# Designing a minibinder against a cyanobacterial cyclic nucleotide-binding domain

A binder for this site must cover greasy side chains while accommodating the charged groups beside them, which are costly to strip of water. The target is a cyclic nucleotide-binding domain-containing protein from Cyanobacteriota, and the binder has 69 residues. No experimental data stand behind the structures or outcomes described here; both are predictions.

Target sequence: MLTTVERLLFVRRVPIFKELRDDFIVRLASVMDELEFPTNYTIFQAGDEGRSLYIVVSGKVKVHIGNQQLAVFPKGESFGEMSVFDAQPRSASATTLEACECLELTQEQLYEAIDETPEIAVNIIGILSRRIRELNEKINAIAAKN

Starting binder: MKREELEELIRELEKAKNMEEIYKVFKKFFKEQGYSDEEIDEIFKILSNVYGDKESFIGGLREIHEKDR

Predicted starting complex, target first:
């Protein structure tokens, strides 16, 4: 578990918050919940209601549909943001691959940060765009093997 | 960093007379915790940008400390 001072360093270095002013960084570090999960723990399942995204502080989280792994998120990466933006149930399940610590960012906290610093939304769009390309490459690689 | 360690930092910071002494106490404390100079300066920059004088800096750390419960 991080103290709030240690959380400041981590949050300042999260790519989506790069442009966020220091006073909002202190506020986010002070209010975000830190969660601990054991290995092989399902944080949320496809179809669940969800209004938070998560940022990996330590460990690795896979995102998957059934047995099909879609992505793996190491330290510093986020997952679960799609349901926050499109208000749909979780599109996939998130399960830890090892013991993990995550920061939870609620929809309200994320929208407040975007209102202060719209570049956060652009950064998230960039991340999601890259993930779509990576999924397309993975799909093509699977098709080529068959 | 443990809660007790943060309380010790706050007690030492209260003895400082100005922001220059605040920085010296802060840096010494976190170097002893194993942080690099770069990490320490980054944390201090964030906090001092928000809490620009001794009283506000210590007050801000107290608020942060109370939320780490």
């Amino acid at each position: 578990m991080l103290t709030t001072v240690e959380r400041l360093l981590f949050v300042r270095r999260v790519p989506i918050f790069k442009e966020l002013r220091d006073d909002f960084i202190v506020r986010l570090a002070s209010v975000m919940d830190e969660l601990e999960f054991p290995t092989n723990y399902t944080i949320f399942q496809a179809g669940d209601e969800g209004r938070s995204l998560y940022i990996v502080v330590s460990g690795k989280v896979k995102v998957h549909i059934g047995n099909q792994q879609l992505a793996v998120f190491p330290k510093g990466e986020s997952f679960g943001e799609m349901s926050v933006f499109d208000a749909q149930p979780r599109s996939a399940s998130a399960t830890t691959l090892e013991a993990c610590e995550c920061l939870e960012l609620t929809q309200e906290q994320l929208y407040e940060a975007i209102d202060e610093t719209p570049e956060i939304a652009v950064n998230i769009i960039g991340i999601l765009s890259r993930r779509i390309r990576e999924l397309n490459e993975k799909i093509n690689a699977i098709a080529a093997k068959n | 960093m443990k809660r007790e360690e943060l309380e010790e930092l706050i007690r030492e910071l209260e003895k400082a007379k100005n922001m220059e002494e605040i920085y010296k106490v802060f840096k010494k404390f976190f170097k002893e915790q194993g942080y690099s100079d770069e990490e320490i300066d980054e944390i201090f920059k964030i906090l001092s940008n928000v809490y620009g004088d001794k009283e506000s800096f210590i007050g801000g750390l107290r608020e942060i400390h109370e939320k780490d419960r």

The target presents V5, L8 and L9 on its first helix, flanked by E6, R12 and R13, with D22, D23 and V26 nearby. Each candidate is built on the working design, the best so far, and replaces it only if predicted to bind better.

## Helix 3 and its neighbours

The first candidate changes Y to R at position 35, in a loop, and E to D at 42 and L to Y at 47, in helix 3. Predicted affinity drops steeply. Y35 had hydrogen-bonded to target E6, E42 had met L9 and paired with R13, and L47 had touched L8. No reliable complex emerges to show which mutation matters.

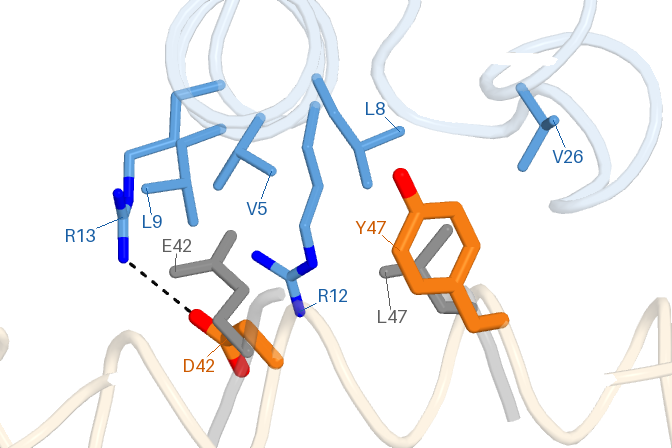
Binder E to D at 42 and L to Y at 47 near target L8, L9 and R13, with old side chains gray, new ones orange and target residues blue. These views use one predicted model apiece and draw its polar contacts as dashes; the description keeps to bonds found in a majority of the models.

With V to L at position 50, in helix 3, the binder is predicted to hold more loosely. The side chain trades target D22 for V26 while keeping D23, and binder N49 loses its hydrogen bond to D22. The longer leucine may displace this end of the helix.

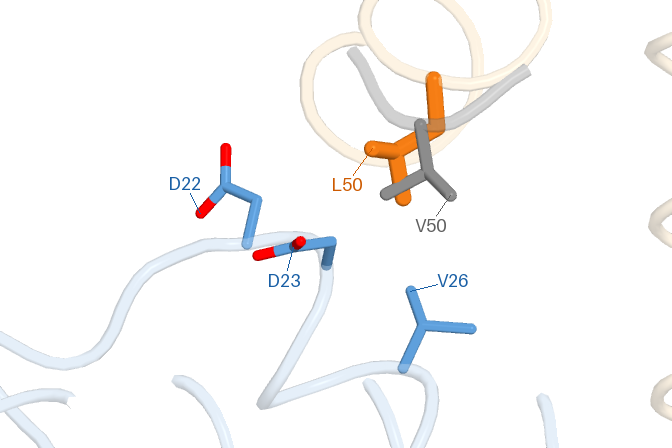
V to L at 50, with target D22, D23 and V26.

Carrying I to P at position 46, K to M at 67 and D to E at 68, the binder is severely impaired in predicted binding. I46 had lain against target R12 and D22, K67 in helix 4 against S30, and the loop residue D68 had hydrogen-bonded to T4. The new arrangement is uncertain, although proline could well disrupt helix 3.

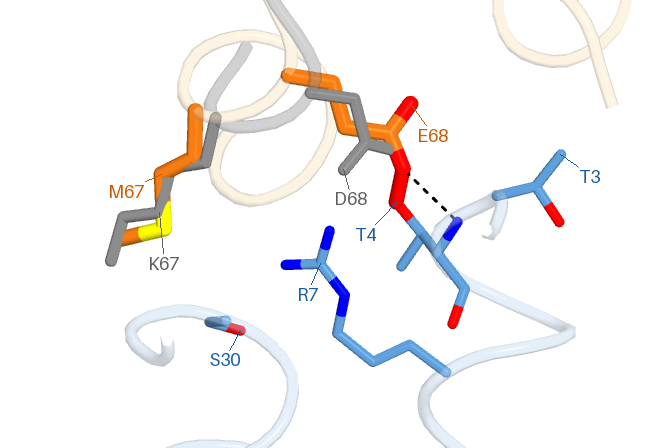
K to M at 67 and D to E at 68, with target T3, T4 and S30.

Introduced together, I to L at position 43 and I to Y at 46 badly compromise computed affinity. The isoleucines had covered target L9, R12 and D22. Tyrosine may be too bulky here, but no dependable structure tests that idea.

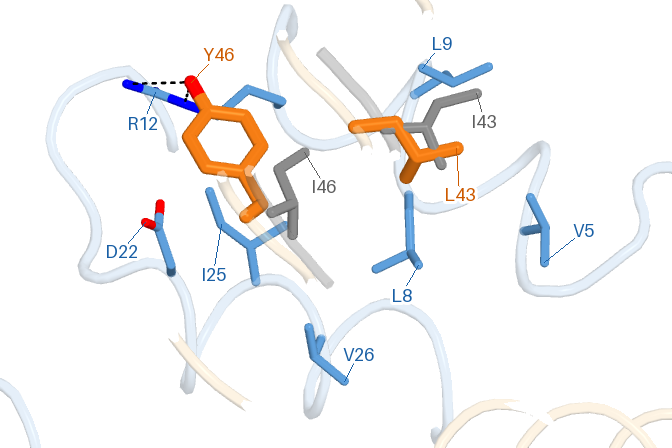
I to L at 43 and I to Y at 46, with target L9, R12 and D22.

After L to Q at position 13, in helix 1, and K to S at 45, in helix 3, predicted affinity improves. Position 13 stays clear of the target, and 45 still only grazes D22. Binder Y35 gains contact with target E6, and I46 with L8, so the benefit may be indirect. Both mutations enter the working design.

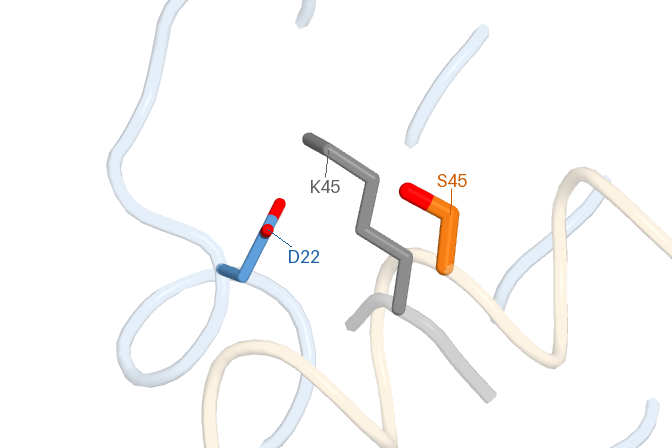
K to S at 45, with target D22.

## The surface facing V5, L8 and L9

For I to M at position 43, computed affinity increases. Isoleucine reached target L9, whereas methionine spans V5 and L9. Binder L47 also gains V5, while I46 releases R12. A flexible, unbranched side chain probably fits this nonpolar patch better, and M43 is carried forward.

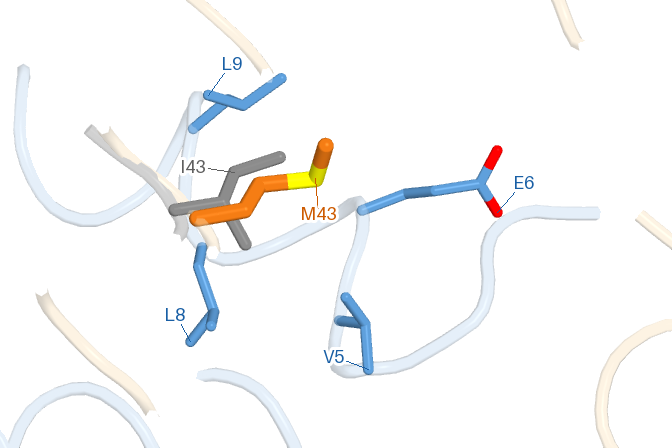
I to M at 43, with target V5, E6, L8 and L9.

The next candidate combines Q to R at position 13, Y to F at 35 and I to L at 46, and predicted affinity falls sharply. Position 13 had no lasting contact, but phenylalanine lacks the hydroxyl that bonded to target E6, and leucine reshapes the side chain that met L8 and D22. Without a credible complex, these remain possible causes.

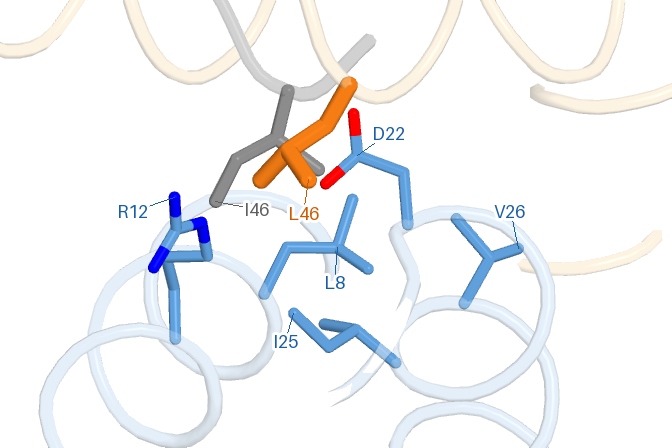
I to L at 46, with target L8, R12 and D22.

With E to A at position 42, M to I at 43 and I to M at 46, the binder is expected to bind far more loosely. A42 meets target R12 instead of L9, I43 retains V5 and L9, and M46 adds R12 and I25. However, binder Y35 loses its bond to E6 and F26 leaves V5, which may outweigh the wider coverage.

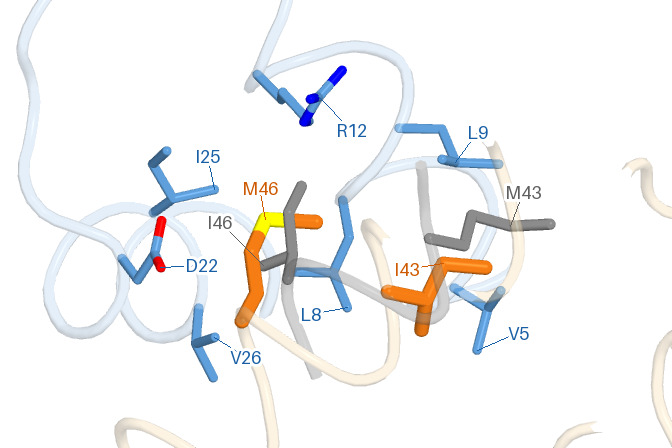
M to I at 43 and I to M at 46, with target V5, L9, R12 and I25.

## The region around D22 and D23

Carrying I to N at position 46 and V to K at 50, the binder is greatly impaired in modelled binding. The original residues touched target L8, D22 and D23. Lysine might seem suited to the aspartates, but both mutations make nonpolar positions polar, and no trustworthy placement results.

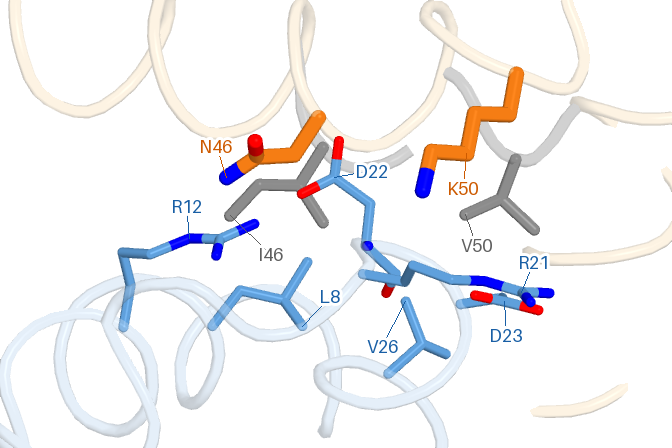
I to N at 46 and V to K at 50, laid onto the earlier design's pose, with target L8, D22 and D23.

Changing N to S at position 49 and V to Q at 50 also heavily compromises predicted affinity. Serine preserves the hydrogen bond to target D22, but glutamine touches only D23. Binder E39 and E42 gain salt bridges to R13 while L47 and I64 leave V5, suggesting that exposed ion pairs compensate poorly for nonpolar contact.

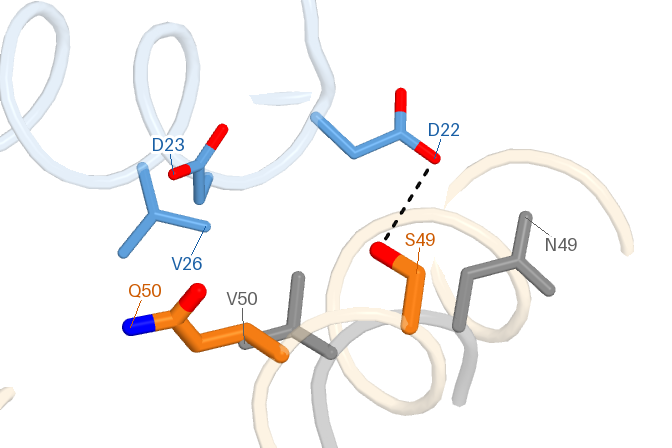
N to S at 49 and V to Q at 50, with target D22 and D23.

## Contacts around V5 and E6

After L to M at positions 6 and 9, in helix 1, and Y to W at 51, in a loop, computed affinity improves. Position 6 moves from brushing target T3 to resting against V5; M9 makes no lasting contact, and W51, like the tyrosine, just skims V26. Binder F30 and the M1 backbone engage E6, although I64 leaves V5. The new methionine on V5 may help, but its effect is not isolated. All three mutations are retained.

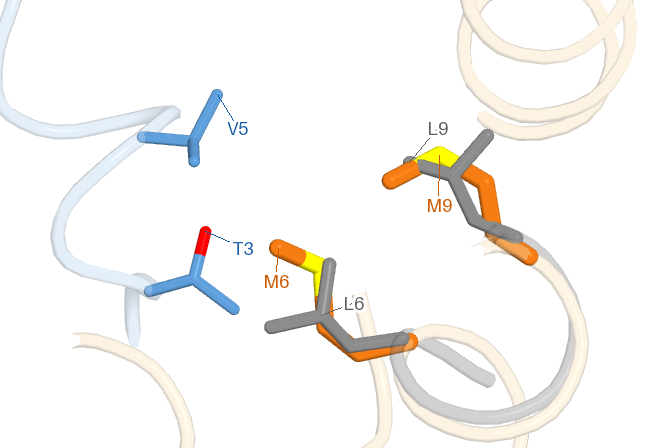
L to M at 6 and 9, with target T3 and V5.

For M to H at position 43 with R to K at 69, predicted affinity decreases greatly. The terminal residue stays off the target. Histidine keeps V5 and L9 and hydrogen-bonds to the backbone of target V5 and E6, but binder L47 loses V5. Burying a polar ring may cost more than those bonds return.

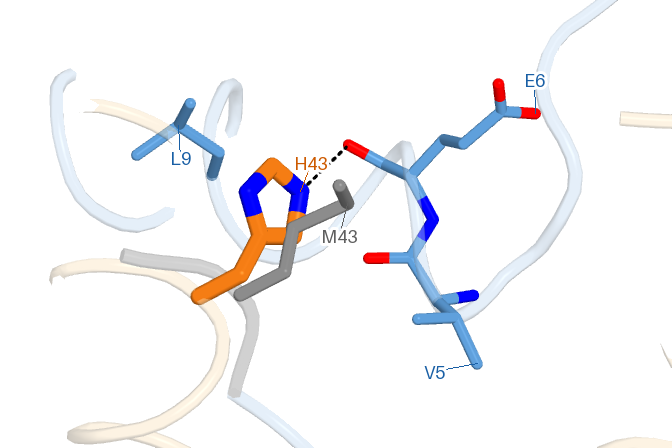
M to H at 43, with target V5, E6 and L9.

Another candidate changes F to D at position 30, in helix 2, Y to F at 35 and E to D at 39, in helix 3. Predicted affinity goes far down. D30 abandons target V5 and E6, while F35 loses L9 and the hydrogen bond to E6. D39 keeps L9 and adds a salt bridge to R13, apparently too little compensation.

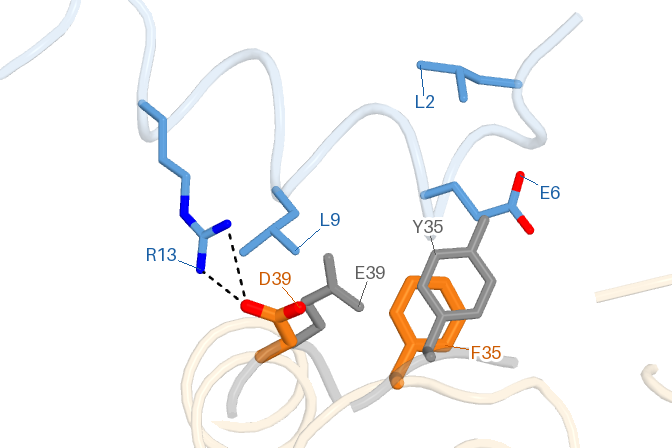
Y to F at 35 and E to D at 39, with target E6, L9 and R13.

## Helix 4 and the helix 3 face

With I to R at position 64, in helix 4, the binder is predicted to bind less tightly. Arginine keeps the contact with target T4 and adds a hydrogen bond to S30. The contacts do not explain the decline, though confining a large charged group may be costly.

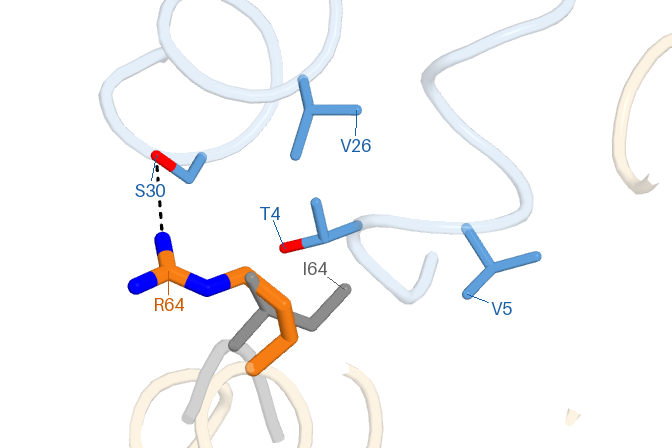
I to R at 64, with target T4 and S30.

Carrying I to K at position 46 and N to R at 49, the binder is strongly impaired in computed binding. Both form salt bridges with target D22, replacing the asparagine's hydrogen bond, and K46 still touches L8. Lysine also meets R12, so repulsion and loss of hydration may cancel the attraction.

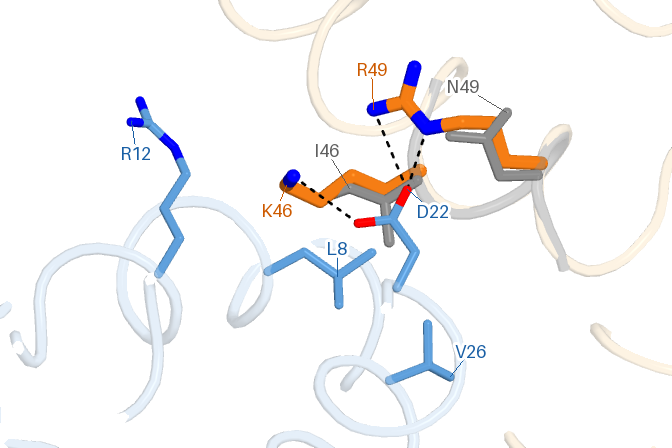
I to K at 46 and N to R at 49, with target L8, R12 and D22.

Introducing Y to L at position 35 and M to F at 43 severely compromises expected affinity. Leucine cannot hydrogen-bond to target E6, and a rigid ring may crowd V5 and L9 where methionine fitted. The complex is too uncertain to separate these possibilities.

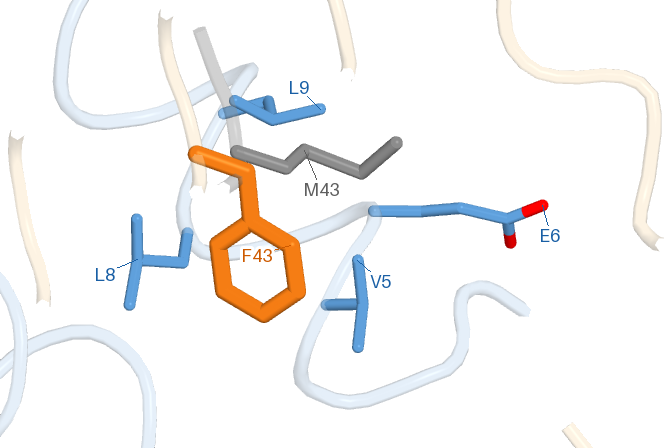
M to F at 43, with target V5, E6 and L9.

After I to S at position 64, predicted affinity is essentially unchanged. Serine scarcely reaches target T4, while binder W51 settles against V26. The isoleucine contact seems dispensable, but with no gain the working design stands.

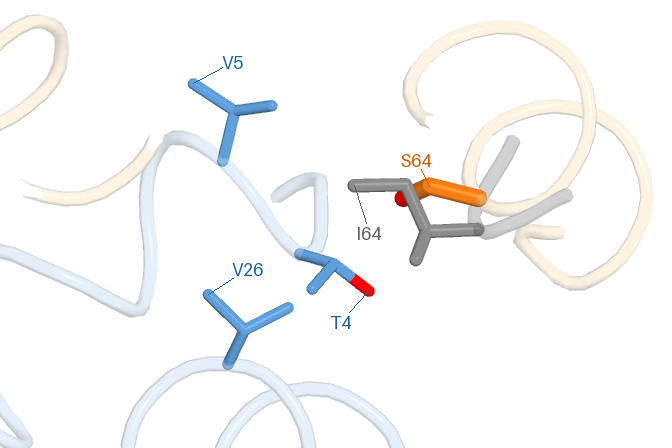
I to S at 64, with target T4, V5 and V26.

## What the target asks of a binder

The best design carries M6, M9, Q13, M43, S45 and W51, and is predicted to bind far better than the start, with a confidently modelled interface.

Final binder: MKREEMEEMIREQEKAKNMEEIYKVFKKFFKEQGYSDEEIDEMFSILSNVWGDKESFIGGLREIHEKDR

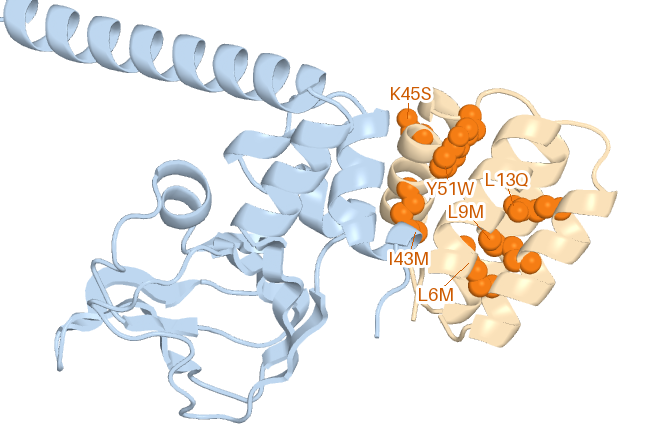
The final complex, with the target pale blue, the binder pale orange and side chains that differ from the start as orange spheres.

The predictions favor nonpolar cover over target V5, L8 and L9, supplied by binder M6, F26, F30, M43, I46 and L47. Methionine at 43 is the only individually demonstrated improvement. Around this core they favor neutral hydrogen-bonding groups, Y35 for target E6 and N49 for D22, with a compact valine at 50 beside D22 and D23. Binder D68 bonds to target T4, and position 64 tolerates isoleucine or serine better than arginine.

The predictions discourage polar or charged residues in the core, a longer side chain at 50, and salt bridges gained at the expense of nonpolar contact. Every candidate that replaces Y35 or I46 fares much worse, although always alongside other mutations, so both are best kept.